Designing a nanobody against a recombinase zinc beta ribbon protein

The target is a recombinase zinc beta ribbon domain-containing protein from Micromonosporaceae, possibly just one domain of it.

Target sequence: MGIMVTAQPRGSRSDPYFLRGLLYCGERRLVPVYSARSARYYACPNLRCRRLLVLAEEIEQLVWGRYVQLNADAADTVSRDRRRDALLTVLQGVRIGASLNDLDFSWRD

Starting nanobody, numbered sequentially along the chain: QVQLQESGGGLVQAGGSLRLSCAASGTSIRYDNMGWYRQAPGKERELVAGIFNGDFPVYADSVKGRFTISRDNAKNTVYLQMNSLKPEDTAVYYCAVDTGDDDSDPDDYYYWGQGTQVTVSS

Predicted starting complex, target first:
Amino acid sequence: MGIMVTAQPRGSRSDPYFLRGLLYCGERRLVPVYSARSARYYACPNLRCRRLLVLAEEIEQLVWGRYVQLNADAADTVSRDRRRDALLTVLQGVRIGASLNDLDFSWRD
Amino acid sequence: QVQLQESGGGLVQAGGSLRLSCAASGTSIRYDNMGWYRQAPGKERELVAGIFNGDFPVYADSVKGRFTISRDNAKNTVYLQMNSLKPEDTAVYYCAVDTGDDDSDPDDYYYWGQGTQVTVSS
């Protein structure tokens, strides 16, 4: 079962969640949330999910790192506020498996 | 068996406040994962706030600094205090709970309330 692809808005300079709408746990799209201490997470909206919360900086570093690995020259010119737009040219979504070591990337043609 | 009753919705001017309540019966919600969700016309239902892993509140970034989720275990009730309301907060608000006592499909929310309408006029 592949990731359900939905239309994704381009990045906003004020939106710190550059993976908004791109992360999945099972069939559920993760949503950006923050804790009372202002730490950023992506949350599974399914209350029964064993993971529930993924630290945003950690998953963002892993996904961006993969982009850089595959697109080194293009990545050199991409500021943080442009990372979402760059990712959207090549990526449909990322499914998180048993752990953050188990990422399944769905690439665009 | 388990029932959730939302209340506290209504019509309010932009900048105003409302407090939503979700009273649970048929189970104690003391240790359960709980969430408030909303659905505006033509949009998908979205998580607004949750209490995860017993007592870890989280909030959608769209409501940052404006909404507070809390739980009163003696009354078996979860609240959503909504301050500084904006017209874009207009939606039907639902509460949900996972009691952990059922081997249901993990993609399914276990129990839902019927919803309460919040309308924020400009």
């Amino acid at each position: 079962m592949g990731i359900m692809v939905t239309a994704q808005p381009r990045g906003s300079r004020s939106d710190p969640y550059f993976l908004r709408g791109l992360l999945y746990c099972g069939e559920r799209r993760l949503v950006p949330v923050y804790s009372a201490r202002s730490a950023r997470y992506y949350a599974c909206p399914n209350l029964r999910c064993r993971r529930l919360l993924v630290l945003a900086e950690e998953i963002e570093q892993l996904v961006w790192g993969r982009y850089v690995q595959l697109n080194a020259d293009a990545a050199d010119t991409v500021s943080r506020d442009r990372r979402r737009d760059a990712l959207l040219t090549v990526l449909q979504g990322v499914r998180i498996g048993a752990s953050l070591n188990d990422l399944d990337f769905s690439w665009r043609d | 068996q388990v029932q959730l009753q939302e209340s506290g919705g209504g019509l309010v001017q932009a900048g105003g406040s409302l407090r939503l309540s979700c009273a649970a019966s048929g189970t104690s919600i003391r240790y359960d994962n709980m969430g408030w969700y909303r659905q505006a016309p033509g949009k998908e239902r979205e998580l607004v706030a949750g209490i995860f892993n017993g007592d870890f509140p989280v909030y959608a970034d769209s409501v940052k600094g404006r909404f507070t989720i809390s739980r009163d275990n003696a009354k078996n009730t979860v609240y959503l205090q909504m301050n500084s309301l904006k017209p874009e907060d207009t939606a039907v608000y639902y509460c949900a709970v996972d009691t952990g006592d059922d081997d249901s499909d993990p993609d399914d929310y276990y129990y839902w309330g019927q919803g309460t309408q919040v309308t924020v006029s400009s």

Every structure and binding effect here is a computed estimate, presumably a reasonable one, and none is measured.

1. What happens when the binder takes Val58Ile in CDR2 and Pro106Ser in CDR3? Prediction: affinity stays about the same. The longer isoleucine rests against target Val33 and Leu53, just as valine does. Pro106 only grazes target Asn46 and Arg48, and serine grazes the arginine, so little changes there either. The starting design remains the current lead.

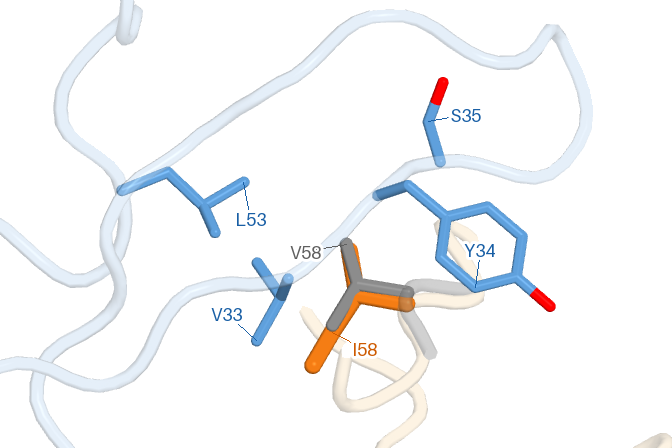
Val58Ile beside target Val33, Tyr34, Ser35 and Leu53, with the old side chain gray, the new one orange and the target's residues blue. Dashes in these pictures mark polar contacts in a single prediction; the text follows the consensus of the predictions, so the two can differ.

2. How does the binder respond to Asp102Pro and Ser104Gln, both in CDR3? Prediction: there is no appreciable change in affinity. Both original residues brush target Arg48, and neither replacement keeps a regular contact with the target. Such glancing contacts seem to contribute little, and the edits are left behind.

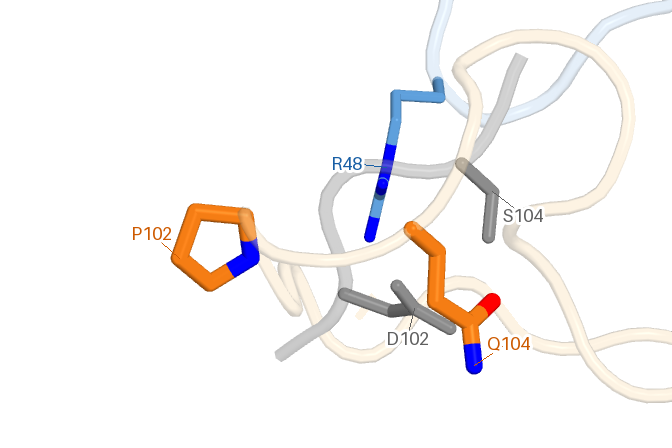
Asp102Pro and Ser104Gln, shown with target Arg48.

3. What about Asn33Met in CDR1 together with Tyr109Val in CDR3? Prediction: affinity falls, and the current lead stands. Binder Asn33 lies against target Leu47 and hydrogen-bonds to its backbone. Methionine keeps the nonpolar contact but loses the bond, and binder Phe52 slips off target Leu52. Val109 gains a contact with target Leu47 and a backbone hydrogen bond to target Asn46, which apparently do not make up for those losses.

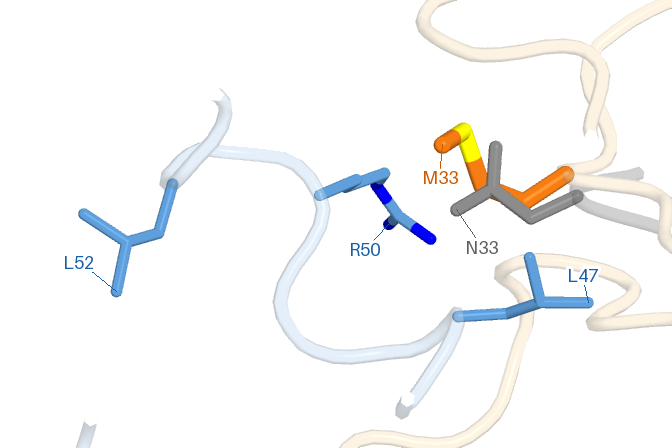
Asn33Met among target Leu47, Arg50 and Leu52.

4. Do Asp107Tyr and Tyr109Ile in CDR3 make a difference? Prediction: the effect is neutral, and neither edit is kept. The binder gives up faint contacts from Asp107 to target Arg28 and Asn46, and gains an equally faint one from Ile109 to target Arg48. A large side chain does not automatically add interface: Tyr107 finds no lasting partner on the target.

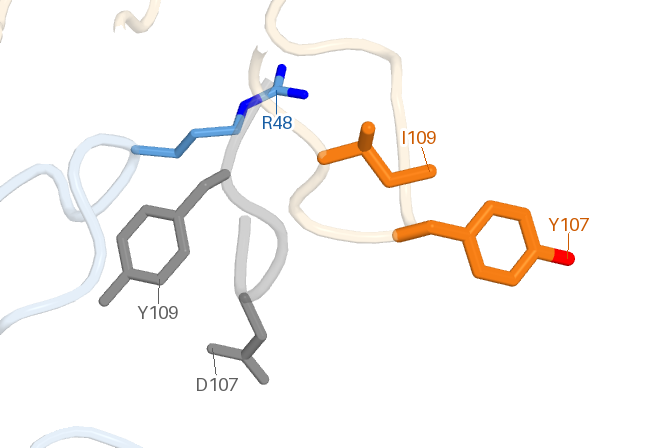
Tyr109Ile and Asp107Tyr near target Arg48, with the old binder laid onto the new pose.

5. Suppose CDR3 receives two charges, through Ser104Glu and Tyr109Lys? Prediction: affinity increases, and this design becomes the current lead. The contacts do not explain why. Glu104 loses serine's light touch on target Arg48 and forms no salt bridge, while Lys109 merely skims that like-charged arginine. Both edits go forward, with no way to divide the credit.

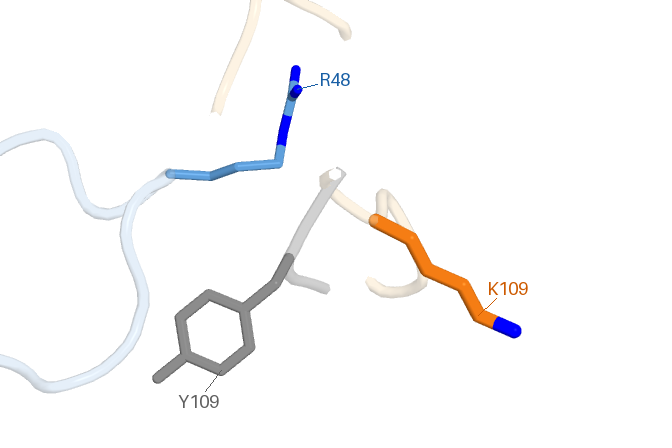
Tyr109Lys near target Arg48, with the old binder laid onto the new pose.

6. What follows from Asp55Thr in CDR2 and Asp101Ser in CDR3? Prediction: the effect is negative, so both aspartates stay. Binder position 55 has no consistent target contact with either side chain, and position 101 loses only a marginal one with target Arg48. Removing two negative charges might weaken attraction to this arginine-rich target, but the contacts themselves offer little explanation.

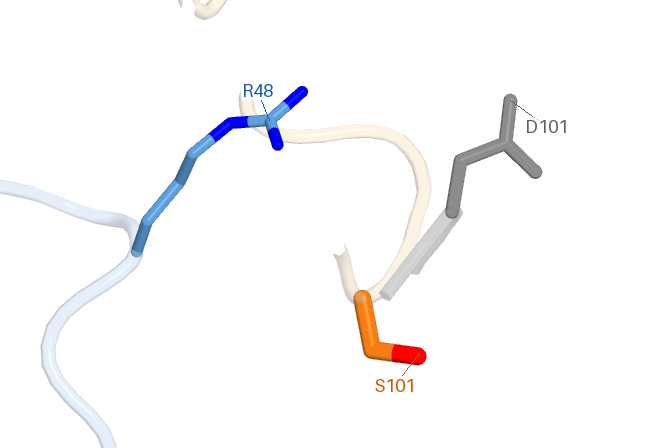
Asp101Ser, shown with target Arg48.

7. Where do Ala96Gly and Asp108Gln, both in CDR3, take the design? Prediction: they destabilize the complex and are dropped. Binder Asp108 sits against target Arg48, a favorable pairing of charges, whereas glutamine loses touch. Gly96 skims target Leu47 as alanine does, though it may loosen the base of the loop. Farther away, binder Tyr59 and Gly65 lose contacts with target Tyr34, suggesting a shift of the whole nanobody.

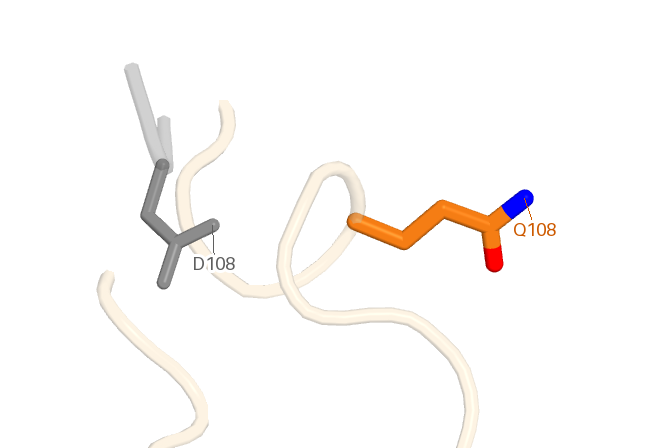
Asp108Gln, with the old binder laid onto the new pose and no target residue close enough to be drawn.

8. What is the effect of Phe56Tyr in CDR2 with Ala96His in CDR3? Prediction: affinity falls sharply, and the current lead is unchanged. There, binder Phe56 nestles against target Ser35, Tyr41 and Leu53, while Ala96 just reaches target Leu47. The new design cannot be placed reliably on the target, so its contacts are unknown. Either the added hydroxyl or the bulky histidine could be responsible.

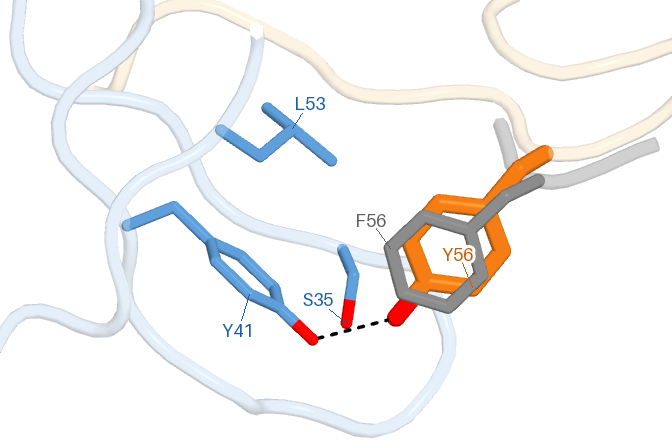
Phe56Tyr beside target Ser35, Tyr41 and Leu53.

9. How do Asn33Ala in CDR1 and Lys109Tyr in CDR3 fare? Prediction: the effect is strongly negative, and both are discarded. Alanine still meets target Leu47 but, like methionine in design 3, cannot hydrogen-bond to its backbone. Binder Asp98 also loses its contact with that leucine. The missing bond is a plausible cause, although restoring Tyr109, which only brushes target Arg48, may also undo some of the gain from design 5.

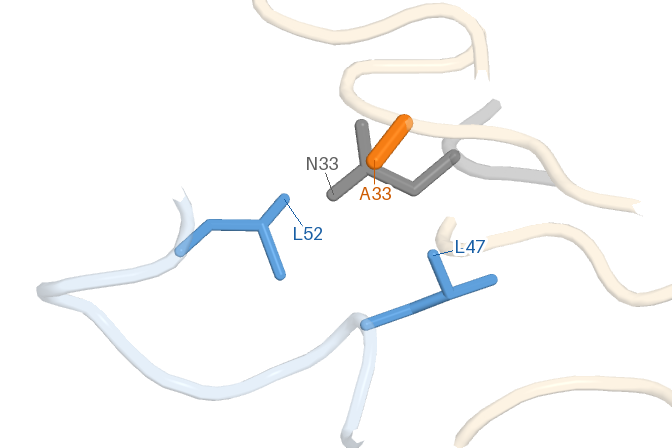
Asn33Ala beside target Leu47 and Leu52.

10. What if Val58Lys in CDR2 accompanies Tyr110His in CDR3? Prediction: the pair greatly destabilizes the complex and is not kept. No trustworthy binding arrangement emerges, so only the old contacts can guide us. Binder Val58 covers target Val33 and Leu53, a greasy surface that probably disfavors a charge. Binder Tyr110 spans target Asn46, Leu47 and Arg48 and hydrogen-bonds to the backbone of target Pro45, a reach that histidine may lack.

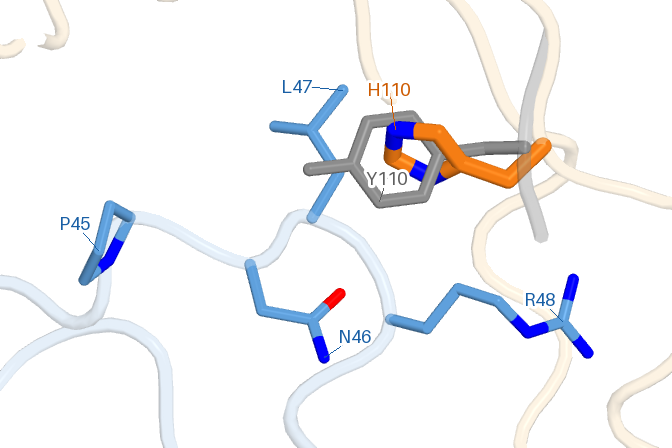
Tyr110His near target Pro45, Asn46, Leu47 and Arg48, with the variant laid onto the earlier design's pose.

11. What comes of combining Gly35Leu in CDR1 with Phe56Tyr in CDR2? Prediction: a large decrease in affinity, leaving the current lead in place. Again the position of the nanobody is uncertain. Binder Gly35 lies at the fringe of target Leu47, where a full side chain could cause crowding. Yet Phe56Tyr is also present in design 8, so these two designs cannot separate it from its partners.

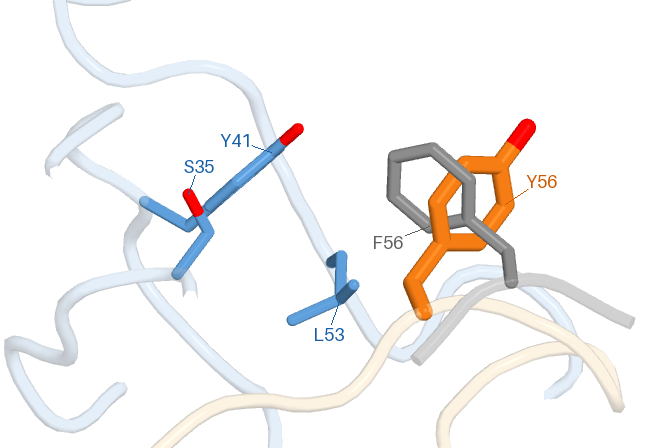
Phe56Tyr with target Ser35, Tyr41 and Leu53.

12. What happens with Tyr59Val in CDR2 and Asp98Ala in CDR3? Prediction: affinity rises, making this the current lead. Val59 retains both the side-chain contact and the backbone-to-backbone hydrogen bond with target Tyr34. Ala98 gives up a salt bridge to target Arg48 but still touches that residue and target Leu47. New contacts join binder Tyr37 to target Leu47, binder Leu47 to target Pro45, and binder Val58 to target Tyr34. The smaller side chains may allow a closer fit that outweighs the lost bridge.

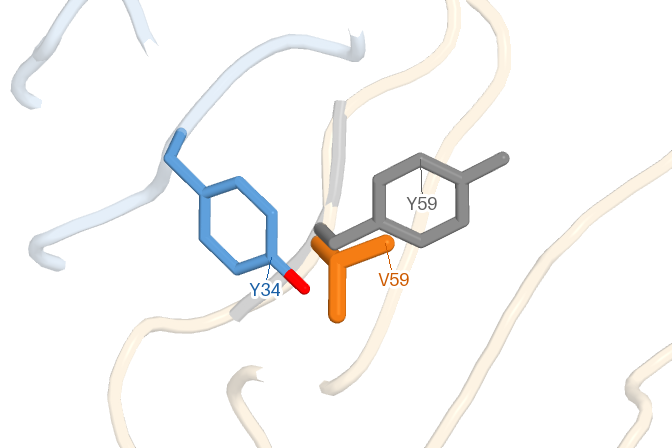
Tyr59Val beside target Tyr34.

13. How does CDR3 respond to Ala96Val and Ala98Lys? Prediction: affinity decreases, so both alanines remain. Val96 presses more fully against target Leu47, but binder Tyr110 loses contact with target Asn46. Lys98 touches target Leu47 and Arg48 as alanine does, now bringing a positive charge beside the arginine. Repulsion or crowding could account for the result.

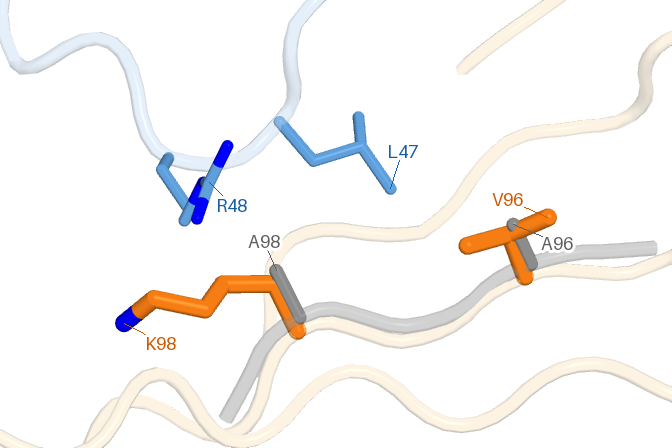
Ala98Lys and Ala96Val beside target Leu47 and Arg48.

14. What does Phe56Tyr in CDR2 do alongside Lys109Phe in CDR3? Prediction: affinity is essentially unchanged, and the current lead holds. Tyr56 keeps the contacts with target Ser35, Tyr41 and Leu53 and adds hydrogen bonds to the first two. Phe109 only grazes target Arg48, which Lys109 contacts more fully in the current lead, so gains and losses may cancel. Tyrosine can evidently fit at 56, which shifts suspicion in designs 8 and 11 toward Ala96His and Gly35Leu.

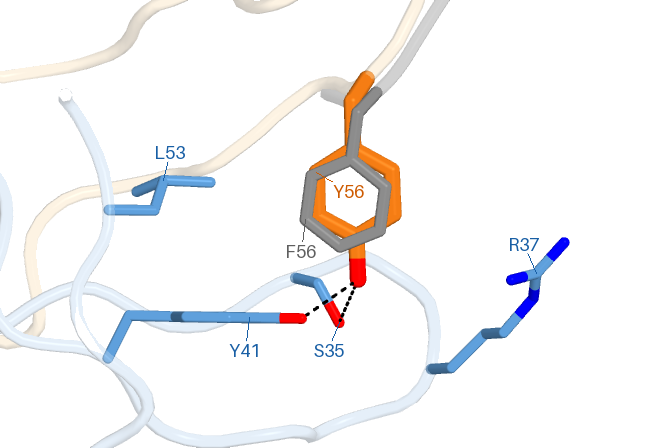
Phe56Tyr among target Ser35, Arg37, Tyr41 and Leu53.

15. What should we expect from Phe52Asn in CDR2 and Ala96Met in CDR3? Prediction: affinity falls steeply, and neither edit survives. Binder Phe52 lies against a hydrophobic cluster of target Leu47, Leu52 and Leu53. The small, polar asparagine scarcely reaches target Leu52 and probably leaves the cluster poorly covered. Met96 makes contact with target Leu47, but binder Tyr110 loses its own contact with that residue.

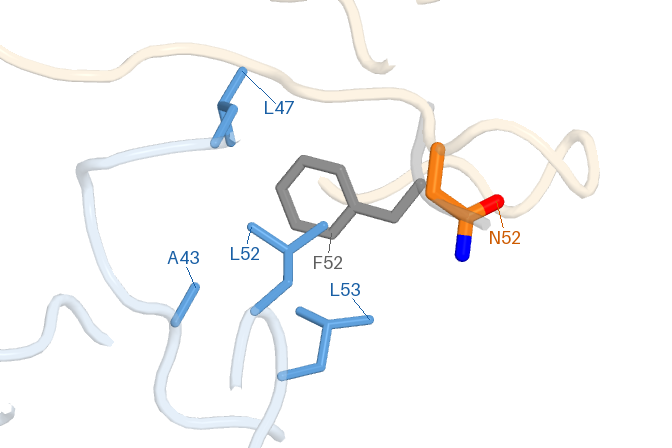
Phe52Asn among target Ala43, Leu47, Leu52 and Leu53.

16. And Val58Leu in CDR2 with Ala98Ile in CDR3? Prediction: the effect is large and negative, so the current lead stays. Leu58 keeps target Val33 and Leu53 but trades target Tyr34 for Ser35 and Tyr41, which binder Phe56 normally covers. Since isoleucine is tolerated in design 1, this site may prefer a side chain that branches near the backbone. Ile98 reaches the same target Leu47 and Arg48 as alanine, perhaps with too much bulk.

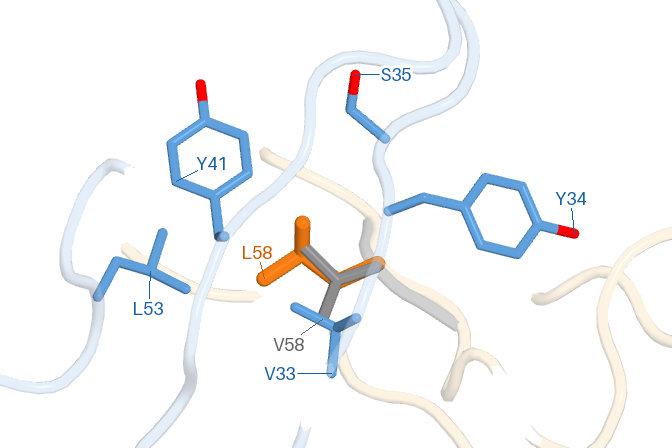
Val58Leu among target Val33, Tyr34, Ser35, Tyr41 and Leu53.

17. What is the result of Asn33Met in CDR1 plus Phe52Trp in CDR2? Prediction: these edits strongly destabilize the complex and are set aside. Trp52 still meets target Leu47, Leu52 and Leu53. Met33, however, leaves target Leu47 for Leu52, and the hydrogen bond to the target backbone disappears. That loss echoes designs 3 and 9, and the larger ring may add strain.

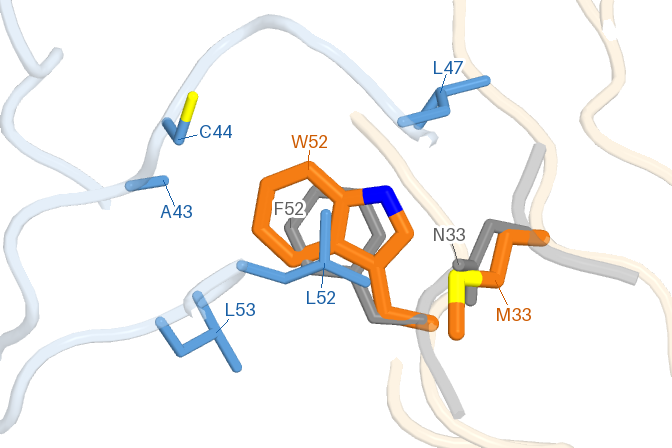
Phe52Trp and Asn33Met among target Ala43, Cys44, Leu47, Leu52 and Leu53.

18. How about Val59Ile in CDR2 with Asp102Gln in CDR3? Prediction: the pair stabilizes the complex and is carried forward in the current lead. Ile59 preserves the backbone hydrogen bond and side-chain contact with target Tyr34, and its extra carbon may cover the ring better. Gln102 brushes target Arg50 as well as the Arg48 that aspartate touches. These small differences do not reveal which edit matters more.

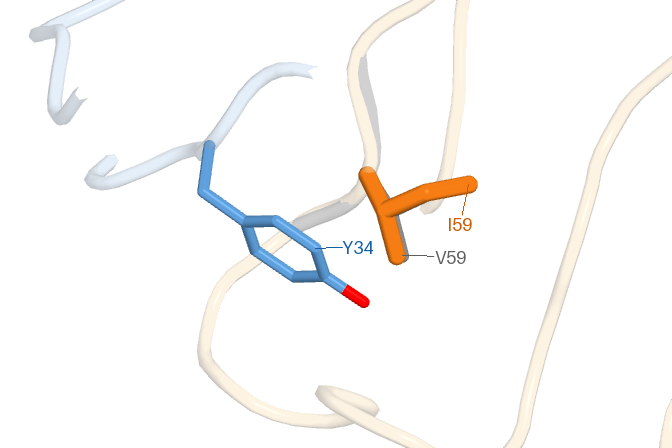
Val59Ile beside target Tyr34.

19. What do two CDR2 edits, Phe52Tyr and Ile59Tyr, bring? Prediction: affinity decreases, and the current lead is retained. Tyr52 keeps target Leu47, Leu52 and Leu53 and adds a hydrogen bond to the backbone of target Cys44. Tyr59 holds the backbone bond to target Tyr34 but loses the side-chain contact. Nearby, binder Asp61 loses its contact with target Tyr17 and its backbone bond to target Pro32. That loosening may outweigh both the new bond and Asp61's move away from like-charged target Asp15.

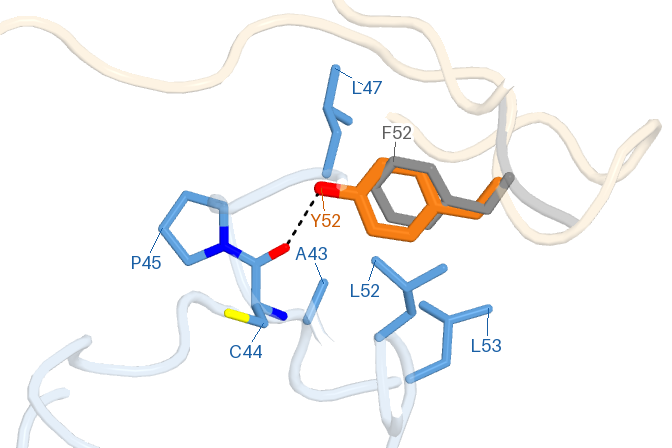
Phe52Tyr among target Ala43, Cys44, Pro45, Leu47, Leu52 and Leu53.

The best overall is design 18, which differs from the start by Tyr59Ile, Asp98Ala, Asp102Gln, Ser104Glu and Tyr109Lys. Its predicted affinity is far higher, and its interface is modelled with confidence.

Final sequence: QVQLQESGGGLVQAGGSLRLSCAASGTSIRYDNMGWYRQAPGKERELVAGIFNGDFPVIADSVKGRFTISRDNAKNTVYLQMNSLKPEDTAVYYCAVATGDQDEDPDDKYYWGQGTQVTVSS

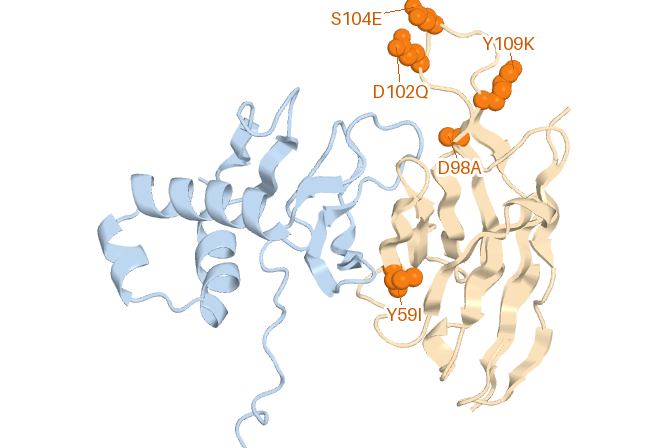
The whole final complex, with the target pale blue, the binder pale orange and the side chains that differ from the start as orange spheres.

So what does this target want from a binder? Around the target loop from Pro45 to Arg48, the predictions favor hydrogen bonds to the backbone, supplied by binder Asn33, Tyr37 and Tyr110, with small residues close by: glycine at 35 and alanine at 96 and 98. Over target Leu47, Leu52 and Leu53 they favor phenylalanine at binder position 52. Beside it belong phenylalanine or tyrosine at 56, against target Ser35 and Tyr41, and valine or isoleucine at 58, against target Val33 and Leu53.

At target Tyr34, the predictions favor isoleucine at binder position 59, with its backbone bond intact. The framework supports this fit: binder Lys64 and Gly65 also meet target Tyr34, while binder Asp61 and Glu44 form salt bridges with target Arg20 and Arg29, respectively. Binder Gln102, Glu104 and Lys109 accompany predicted gains, but have no clear structural role.

The predictions argue against removing the Asn33 hydrogen bond, replacing Phe52, putting lysine or leucine at 58, or adding bulk at 35, 96 or 98. They also advise caution in changing Tyr110 or the aspartates at 55, 101 and 108. Because every edit comes paired with another, these preferences are inferences, strongest where several designs agree.